# Mutations in a minibinder directed at a GCN5-like N-acetyltransferase

Target, a GCN5-like N-acetyltransferase from Pseudomonadota: MLARVAIRRYLDVERTVRLDDDIDAIFFEASNTKSFENEAARLAFRERWLGRYLRDDPQFAYLAVTPKGNVVGYLVGSVDGPASNRSAEAGGIAAFRDVNKLYPAHLHVNMAPLYRGLGIGGRLIDAFIADARHAEAAGVHVVTGATSANVRFYNRNGFREIARGGPADTLVCLVRAFG

Starting binder, 65 residues: MKGMTTKEAFEKEIRKIEEKIEEVKKEIEENKKNGKPSPELEEKLEELYDALDELEYYKQIALSN

In silico complex, binder last:
């Protein structure tokens, strides 16, 4: 069961309520934000980190699917940069502006808990990179907490630290160049 | 190390931006009362709101584990 997972393009699978519910469950379980002031806040959070990618860049969305059709992981991304930031002085975020210009492609990847540590997240990343290279992206970046276990995961997948930022250097930007 | 948590560090910076926003808004209102346009202050205000949105975005990233 756990070893037989296929990587599928989001656009190649049948859109069902079950599919959508599986993706949402993975998203909210993986999030550090576990409660919301109201439903509008919950929907805005979902839109920022998941929904806009599925709507605007579905060609860069990938699912890890079991033989029974359960979604157990996903990746969403874009070859266009995240929302631009303009304030160089606020919170030490300016260090990421140059990376966003050089490597605007970015991604978010999440796995259901029972499917973590099995190399499936790396397979999702490989699928994105193949398509991003075809779209002529120079590389891909991610931003995560500087002390997060995610750093080791990204290092294992060929990402390397290029910048630190945020208040008290709490953030790290990692890049995998395609060259 | 400052001895602050990640959340506290972000909230401190957010408060600094919020205070600057209120200062700029006050100056724009004072200039309005005197019939003076404030194009540079209006641009600064937009930059401060953008900075606030970015800090909230990266706060969510930094707190995700």
């Amino acid at each position: 069961m756990l070893a037989r997972v296929a990587i599928r393009r989001y656009l190649d699978v049948e859109r069902t309520v079950r599919l959508d519910d599986d993706i949402d469950a993975i998203f909210f379980e993986a999030s550090n934000t576990k409660s919301f002031e109201n439903e509008a806040a919950r929907l805005a959070f979902r839109e920022r980190w998941l929904g806009r990618y599925l709507r605007d860049d579905p060609q860069f969305a990938y699912l890890a699917v079991t033989p029974k059709g359960n979604v157990v992981g996903y990746l969403v991304g874009s070859v266009d940069g995240p929302a631009s930031n303009r304030s160089a002085e606020a919170g030490g975020i300016a260090a990421f502006r140059d990376v966003n210009k050089l490597y605007p492609a970015h991604l978010h990847v999440n796995m259901a808990p029972l499917y973590r540590g099995l190399g499936i997240g790396g397979r999702l990343i490989d699928a994105f990179i193949a398509d991003a290279r075809h779209a002529e992206a120079a590389g891909v970046h991610v931003v995560t907490g500087a002390t997060s276990a995610n750093v080791r995961f990204y290092n294992r997948n060929g990402f390397r630290e290029i910048a630190r930022g945020g208040p008290a250097d709490t953030l790290v930007c990692l890049v995998r160049a395609f060259g | 190390m400052k001895g602050m948590t990640t959340k506290e560090a972000f909230e401190k910076e957010i408060r600094k931006i919020e205070e600057k926003i209120e200062e700029v808004k006050k100056e724009i209102e004072e200039n309005k009362k005197n019939g003076k346009p404030s194009p540079e202050l209006e641009e600064k205000l937009e930059e401060l709101y953008d900075a606030l949105d970015e800090l909230e975005y990266y706060k969510q990233i930094a707190l995700s584990n």

The site on the target comprised helical residues (F45, R48, W49, R52, A83, S84, R86, E89, A90), strand residues (H108, V143–G145, L171) and loop residues (N32, T33, S87, G91–I93, P167, A168, T170). All structures and outcomes below were predicted by computation, and none was tested experimentally. Each round was compared with the baseline, the best design up to that point. Residues below belong to the binder unless assigned to the target.

## The two binder helices

In round 1, binding was evaluated for A51→V and L55→Y in helix 2, which together were predicted neither to help nor to hurt. The binder had no reliable placement on the target with or without these larger side chains, so the starting design remained the baseline.

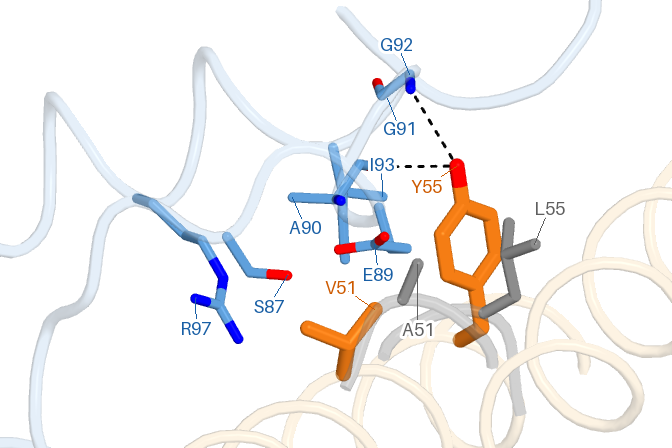
A51→V and L55→Y near target E89–I93, with old side chains in gray, new ones in orange and target residues in blue. In every panel, a dashed line is a polar contact in that particular model; only those that persist from model to model count as bonds in the text.

According to the prediction for round 2, F10→W in helix 1 and D50→E in helix 2 made the binder better at holding the target. A defined pose emerged, with W10 lying against target G166, P167 and L171 and hydrogen-bonding to target T170. E50 formed no stable contact. Tryptophan's broad ring and polar NH plausibly supplied an anchor, although this round did not separate the mutations. Both were kept.

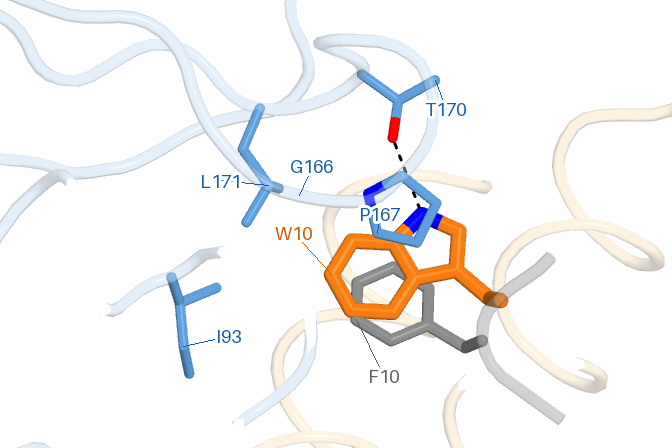
F10→W with target G166, P167, T170 and L171.

Round 3, I61→P in helix 2 — predicted to weaken binding. I61 had rested on target T144, whereas proline only grazed target N32, S148 and N150. The pose shifted, bringing A51, L55 and Y57 into new contacts and separating W10 from target G166. Proline lacks a backbone NH and may have distorted the end of the helix. It was discarded.

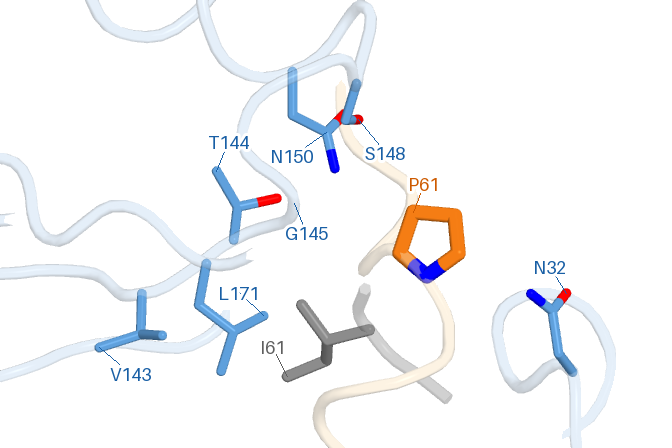
I61→P with target N32, T144, S148 and N150.

Round 4 evaluated A9→V, E13→A and I17→T in helix 1, which left predicted binding about the same. V9 packed against target P167 and A168, where alanine had only brushed P167, while A13 gave up most of the glutamate's contact with target G91 and P167. Position 17 had no stable contact either way. Gain and loss may have cancelled, and the baseline was unchanged.

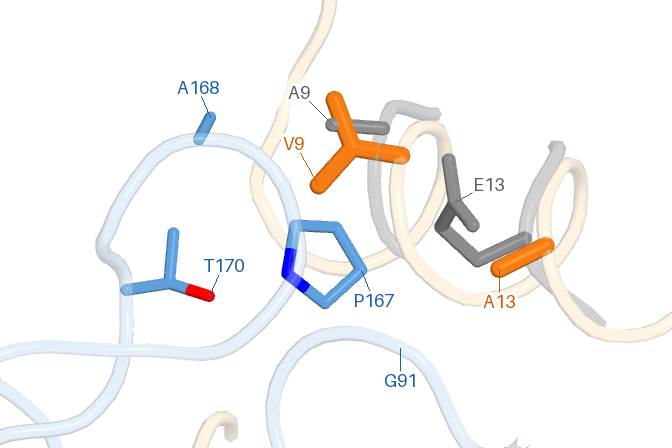
A9→V and E13→A with target G91, P167 and A168.

According to the prediction for round 5, I17→F in helix 1, I61→V in helix 2 and S64→D in the following loop improved the binder's hold. F17 reached target G91 and G92, which isoleucine had not, and V61 preserved the contact with target T144. D64 added a hydrogen bond to serine's packing against target N32, whose amide is a natural partner for a carboxylate. W10 also gained contact with target I93. No single mutation could be credited, and all three were carried forward.

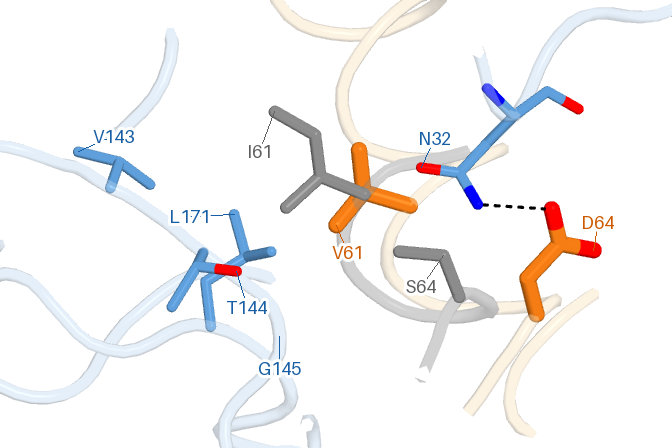
I61→V and S64→D with target N32 and T144.

## The charged patch and the edges of the site

Round 6, E47→D in helix 2 — predicted to strengthen binding. Glutamate had packed against target A90, whereas aspartate formed a salt bridge with target R86. Because the charge was unchanged, the shorter side chain probably positioned it better for the arginine. D47 entered the baseline.

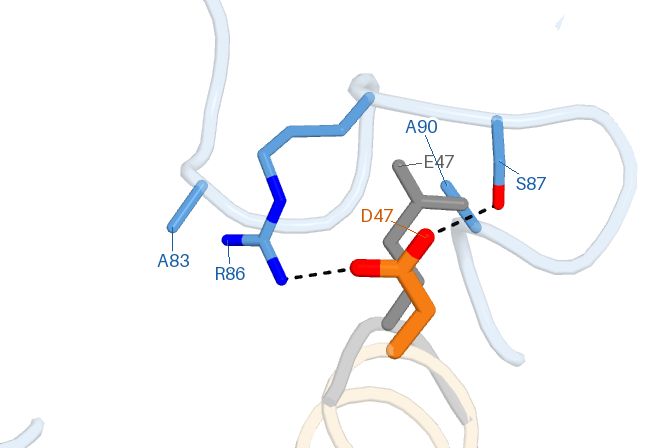
E47→D with target R86, S87 and A90.

In round 7, binding was evaluated for F17→G, E43→L and E50→G, which were predicted to hurt it severely. G17 lost the ring's contact with target G92, and L43 lost a marginal one with target R86. E50 had by now formed salt bridges with target R48 and R52, but glycine merely skimmed target A83. Both the lost charge pairing and glycine's tendency to loosen helices could have contributed. The set was rejected.

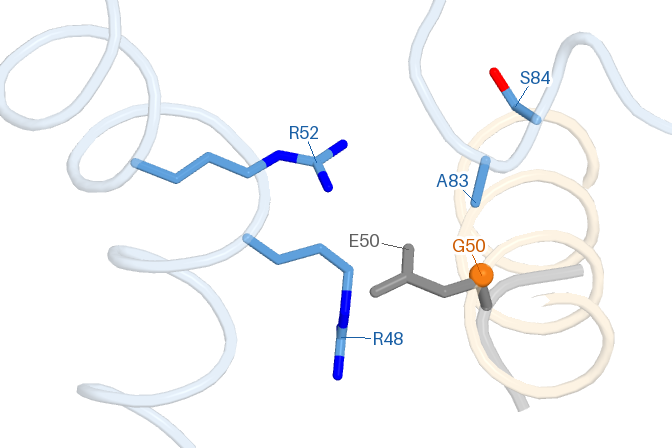
E50→G with target R48, R52 and A83.

According to the prediction for round 8, K44→R and A62→V in helix 2 made the binder better at holding the target. Lysine had hardly reached target E89, but arginine lay against it and formed a salt bridge. Valine turned alanine's faint contact with target T170 and L171 into packing. E50 also settled against target A83, while W10 left target G166 and V61 left target T144. Either gain in reach could explain the improvement, and both mutations were kept.

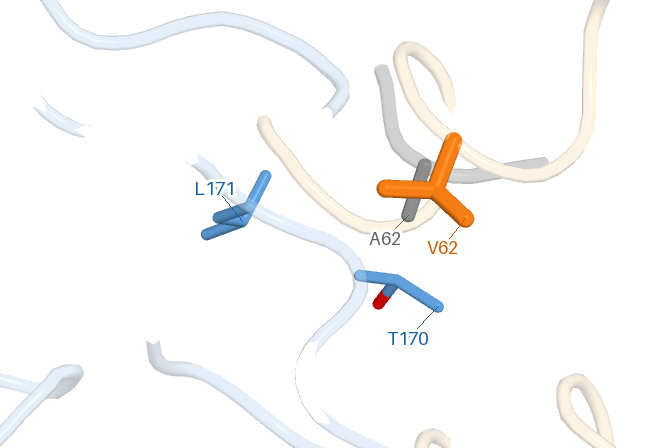
A62→V with target T170 and L171.

Round 9, A9→I in helix 1 — predicted to weaken binding. Isoleucine packed against target P167 and A168, which alanine had only grazed. Some contacts appeared elsewhere, but E54 lost its hydrogen bond to the backbone of target G92, D47 left target A90 and Q60 left target N32. The added bulk may have nudged the binder out of register, so A9 was retained.

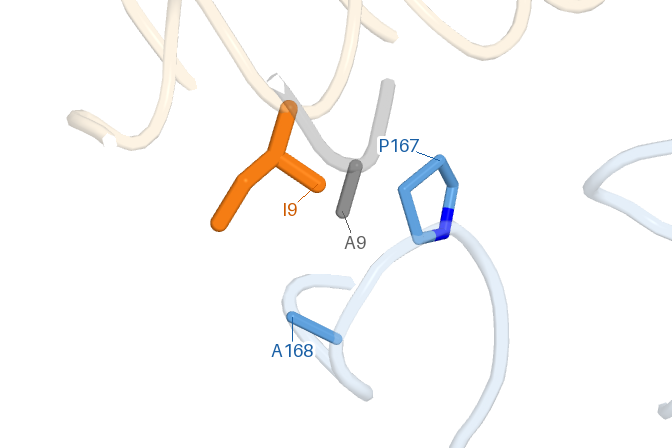
A9→I with target P167 and A168.

## The middle of helix 2

In round 10, binding was evaluated for E50→Q and L55→I, which were predicted to hurt it. Neutral glutamine exchanged the salt bridges with target R48 and R52 for a hydrogen bond to target R86. Leucine had packed on target G92, whereas β-branched isoleucine only brushed target G92 and I93. Either loss could have been responsible, and neither mutation was kept.

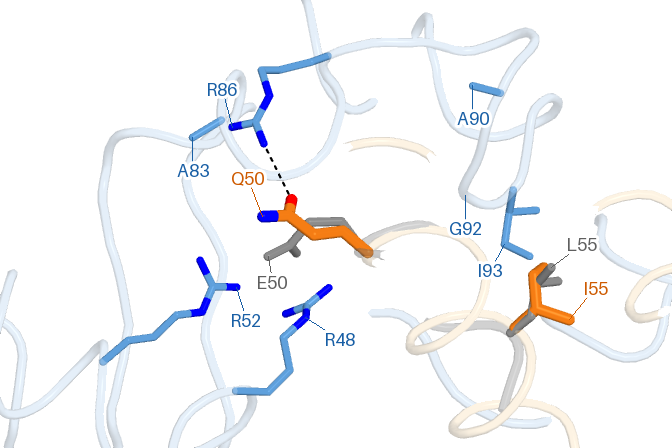
E50→Q and L55→I with target R48, R52, R86 and G92.

According to the prediction for round 11, E54→L made the binder worse at holding the target. Leucine kept the packing on target I93 and added target R48, W49 and A90, but could not hydrogen-bond to the backbone of target G92. D47 also lost its hydrogen bond to target S87, and E50 its salt bridge with target R52. Wider nonpolar contact apparently did not compensate for these polar interactions, and E54 stayed.

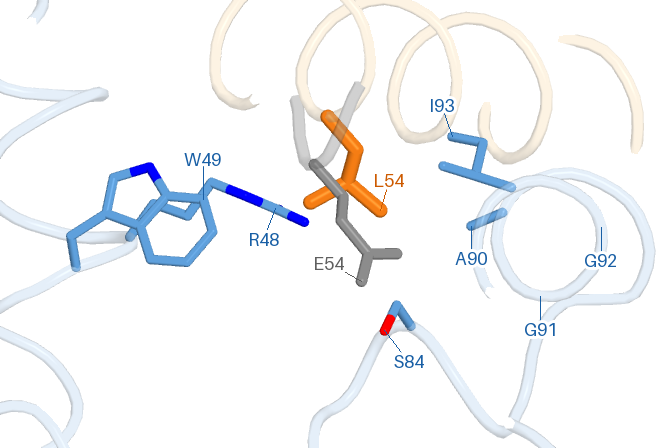
E54→L with target R48, W49, A90, G92 and I93.

Round 12, E13→Y, R44→L and E50→K — predicted to weaken binding greatly. Y13 stayed on target P167 and hydrogen-bonded to the backbone of target G92, while E54 lost its own bond there. L44 packed on target E89 and A90 without arginine's salt bridge. K50 forfeited the pairing with target R48 and R52 and placed a positive charge near them. Repulsion was a plausible but unisolated cause, and the set was dropped.

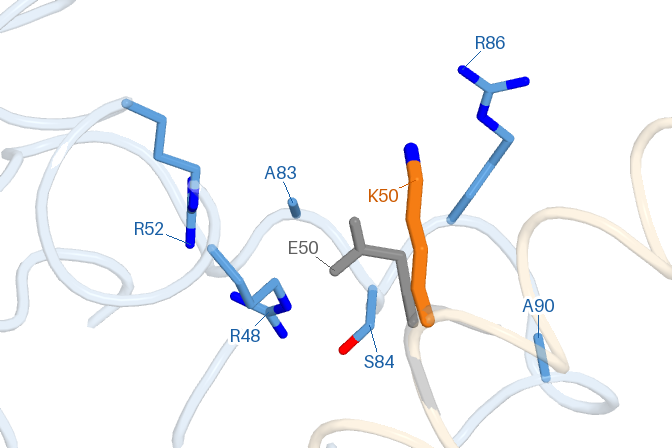
E50→K with target R48, R52 and S84.

## Helix 1 and the aromatic contacts

In round 13, binding was evaluated for the reversion W10→F, which was predicted to hurt it severely. Phenylalanine still lay against target P167 and L171 but had no donor for target T170. The hydrogen bonds from D47 to target S87 and from E54 to target G92 also disappeared. This single mutation suggested that tryptophan's NH and larger ring helped set the whole pose. W10 was retained.

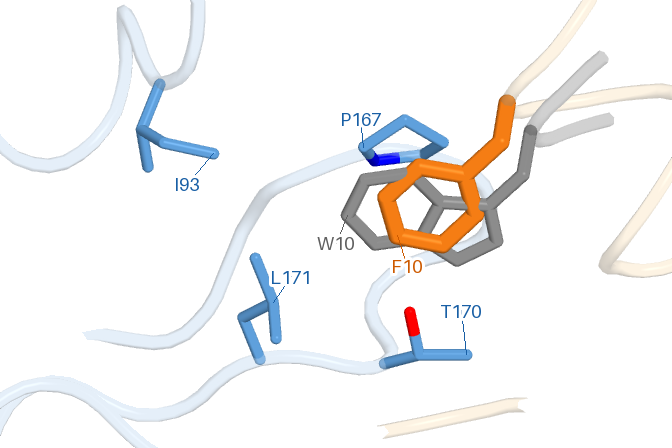
W10→F with target P167, T170 and L171.

According to the prediction for round 14, E50→Q and Y58→D made the binder far worse at holding the target. No reliable pose remained. In the baseline, E50 had paired with target R48 and R52, and Y58 had covered target V143 and L171. Because Q50 had been compatible with a pose in round 10, placing a charge on that hydrophobic surface probably contributed to the collapse. Both mutations were discarded.

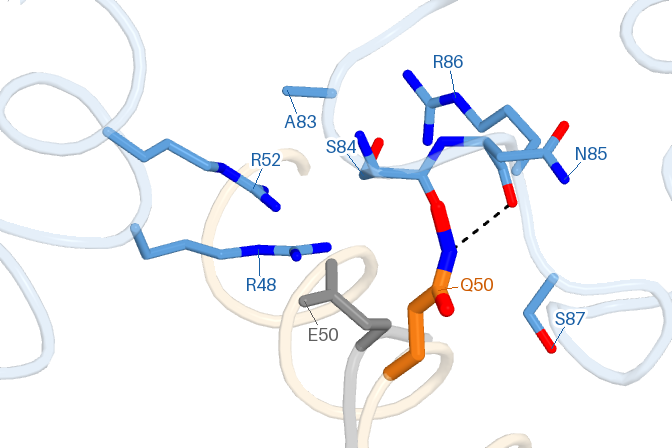
E50→Q with target R48, R52 and A83.

Round 15, Y57→D and Q60→M in helix 2 — predicted to weaken binding greatly. D57 kept tyrosine's contacts with target F45 and W49, adding a salt bridge to target R48 and a hydrogen bond to target W49. M60 largely withdrew from target N32 and T33, where glutamine had packed. D53 also paired with target R48, while E50 lost that partner and E54 lost its bond to target G92. The new polar contacts may simply have displaced better ones, and the baseline stood.

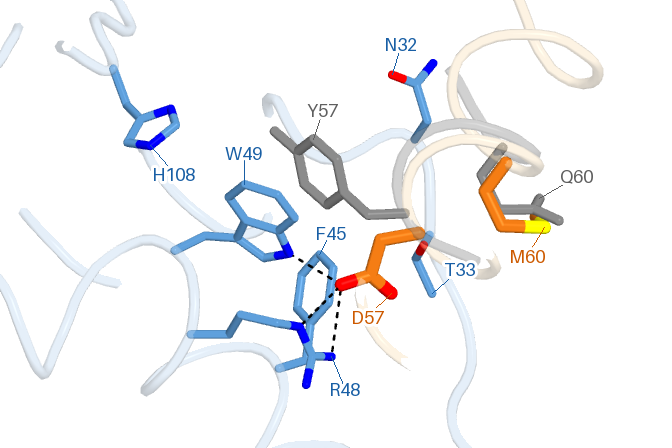
Y57→D and Q60→M with target N32, T33, F45, R48 and W49.

In round 16, binding was evaluated for E13→K in helix 1, which was predicted to hurt it severely. Both side chains packed on target P167, so the local contact did not explain the result. However, E54 switched its hydrogen bond from target G92 to target S84, and D47 lost its bond to target S87. Since alanine had been tolerated among the round 4 mutations, lysine's charge or length may have mattered more than the missing acid. It was not adopted.

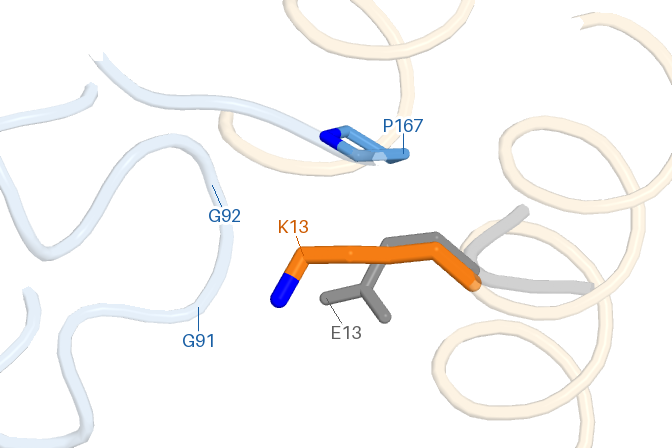
E13→K with target G91, G92 and P167.

## The interface as a whole

The best design was that of round 8, carrying F10→W, I17→F, K44→R, E47→D, D50→E, I61→V, A62→V and S64→D. Its modelled interface was confident, and its predicted binding was far better than that of the starting design.

Final binder: MKGMTTKEAWEKEIRKFEEKIEEVKKEIEENKKNGKPSPELEERLEDLYEALDELEYYKQVVLDN

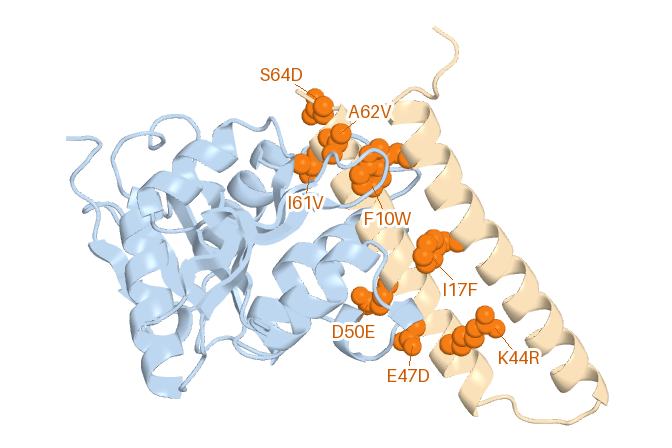
The final complex, with the target in pale blue, the binder in pale orange and side chains differing from the start as orange spheres.

The predictions favored tryptophan at position 10, against target P167, T170 and L171, a short acid at 47 for target R86 and S87, and glutamate at 54 for the backbone of target G92. Each was supported by a single mutation. Combined mutations also pointed to glutamate at 50 for target R48 and R52, arginine at 44 for target E89, and aspartate at 64 for target N32. Packing came from aromatic Y57 on target F45 and W49, aromatic Y58 on target V143 and L171, and V62 on target T170 and L171, with L48, A51 and L55 along target E89–G92 and Q60 at target N32 and T33.

The predictions disfavored proline at 61, isoleucine at 9, phenylalanine at 10, lysine at 13 and leucine at 54, as well as every combination that removed the acid at 50 or replaced either tyrosine with aspartate. Added contact was generally unfavorable when it came at the expense of the polar interactions along helix 2.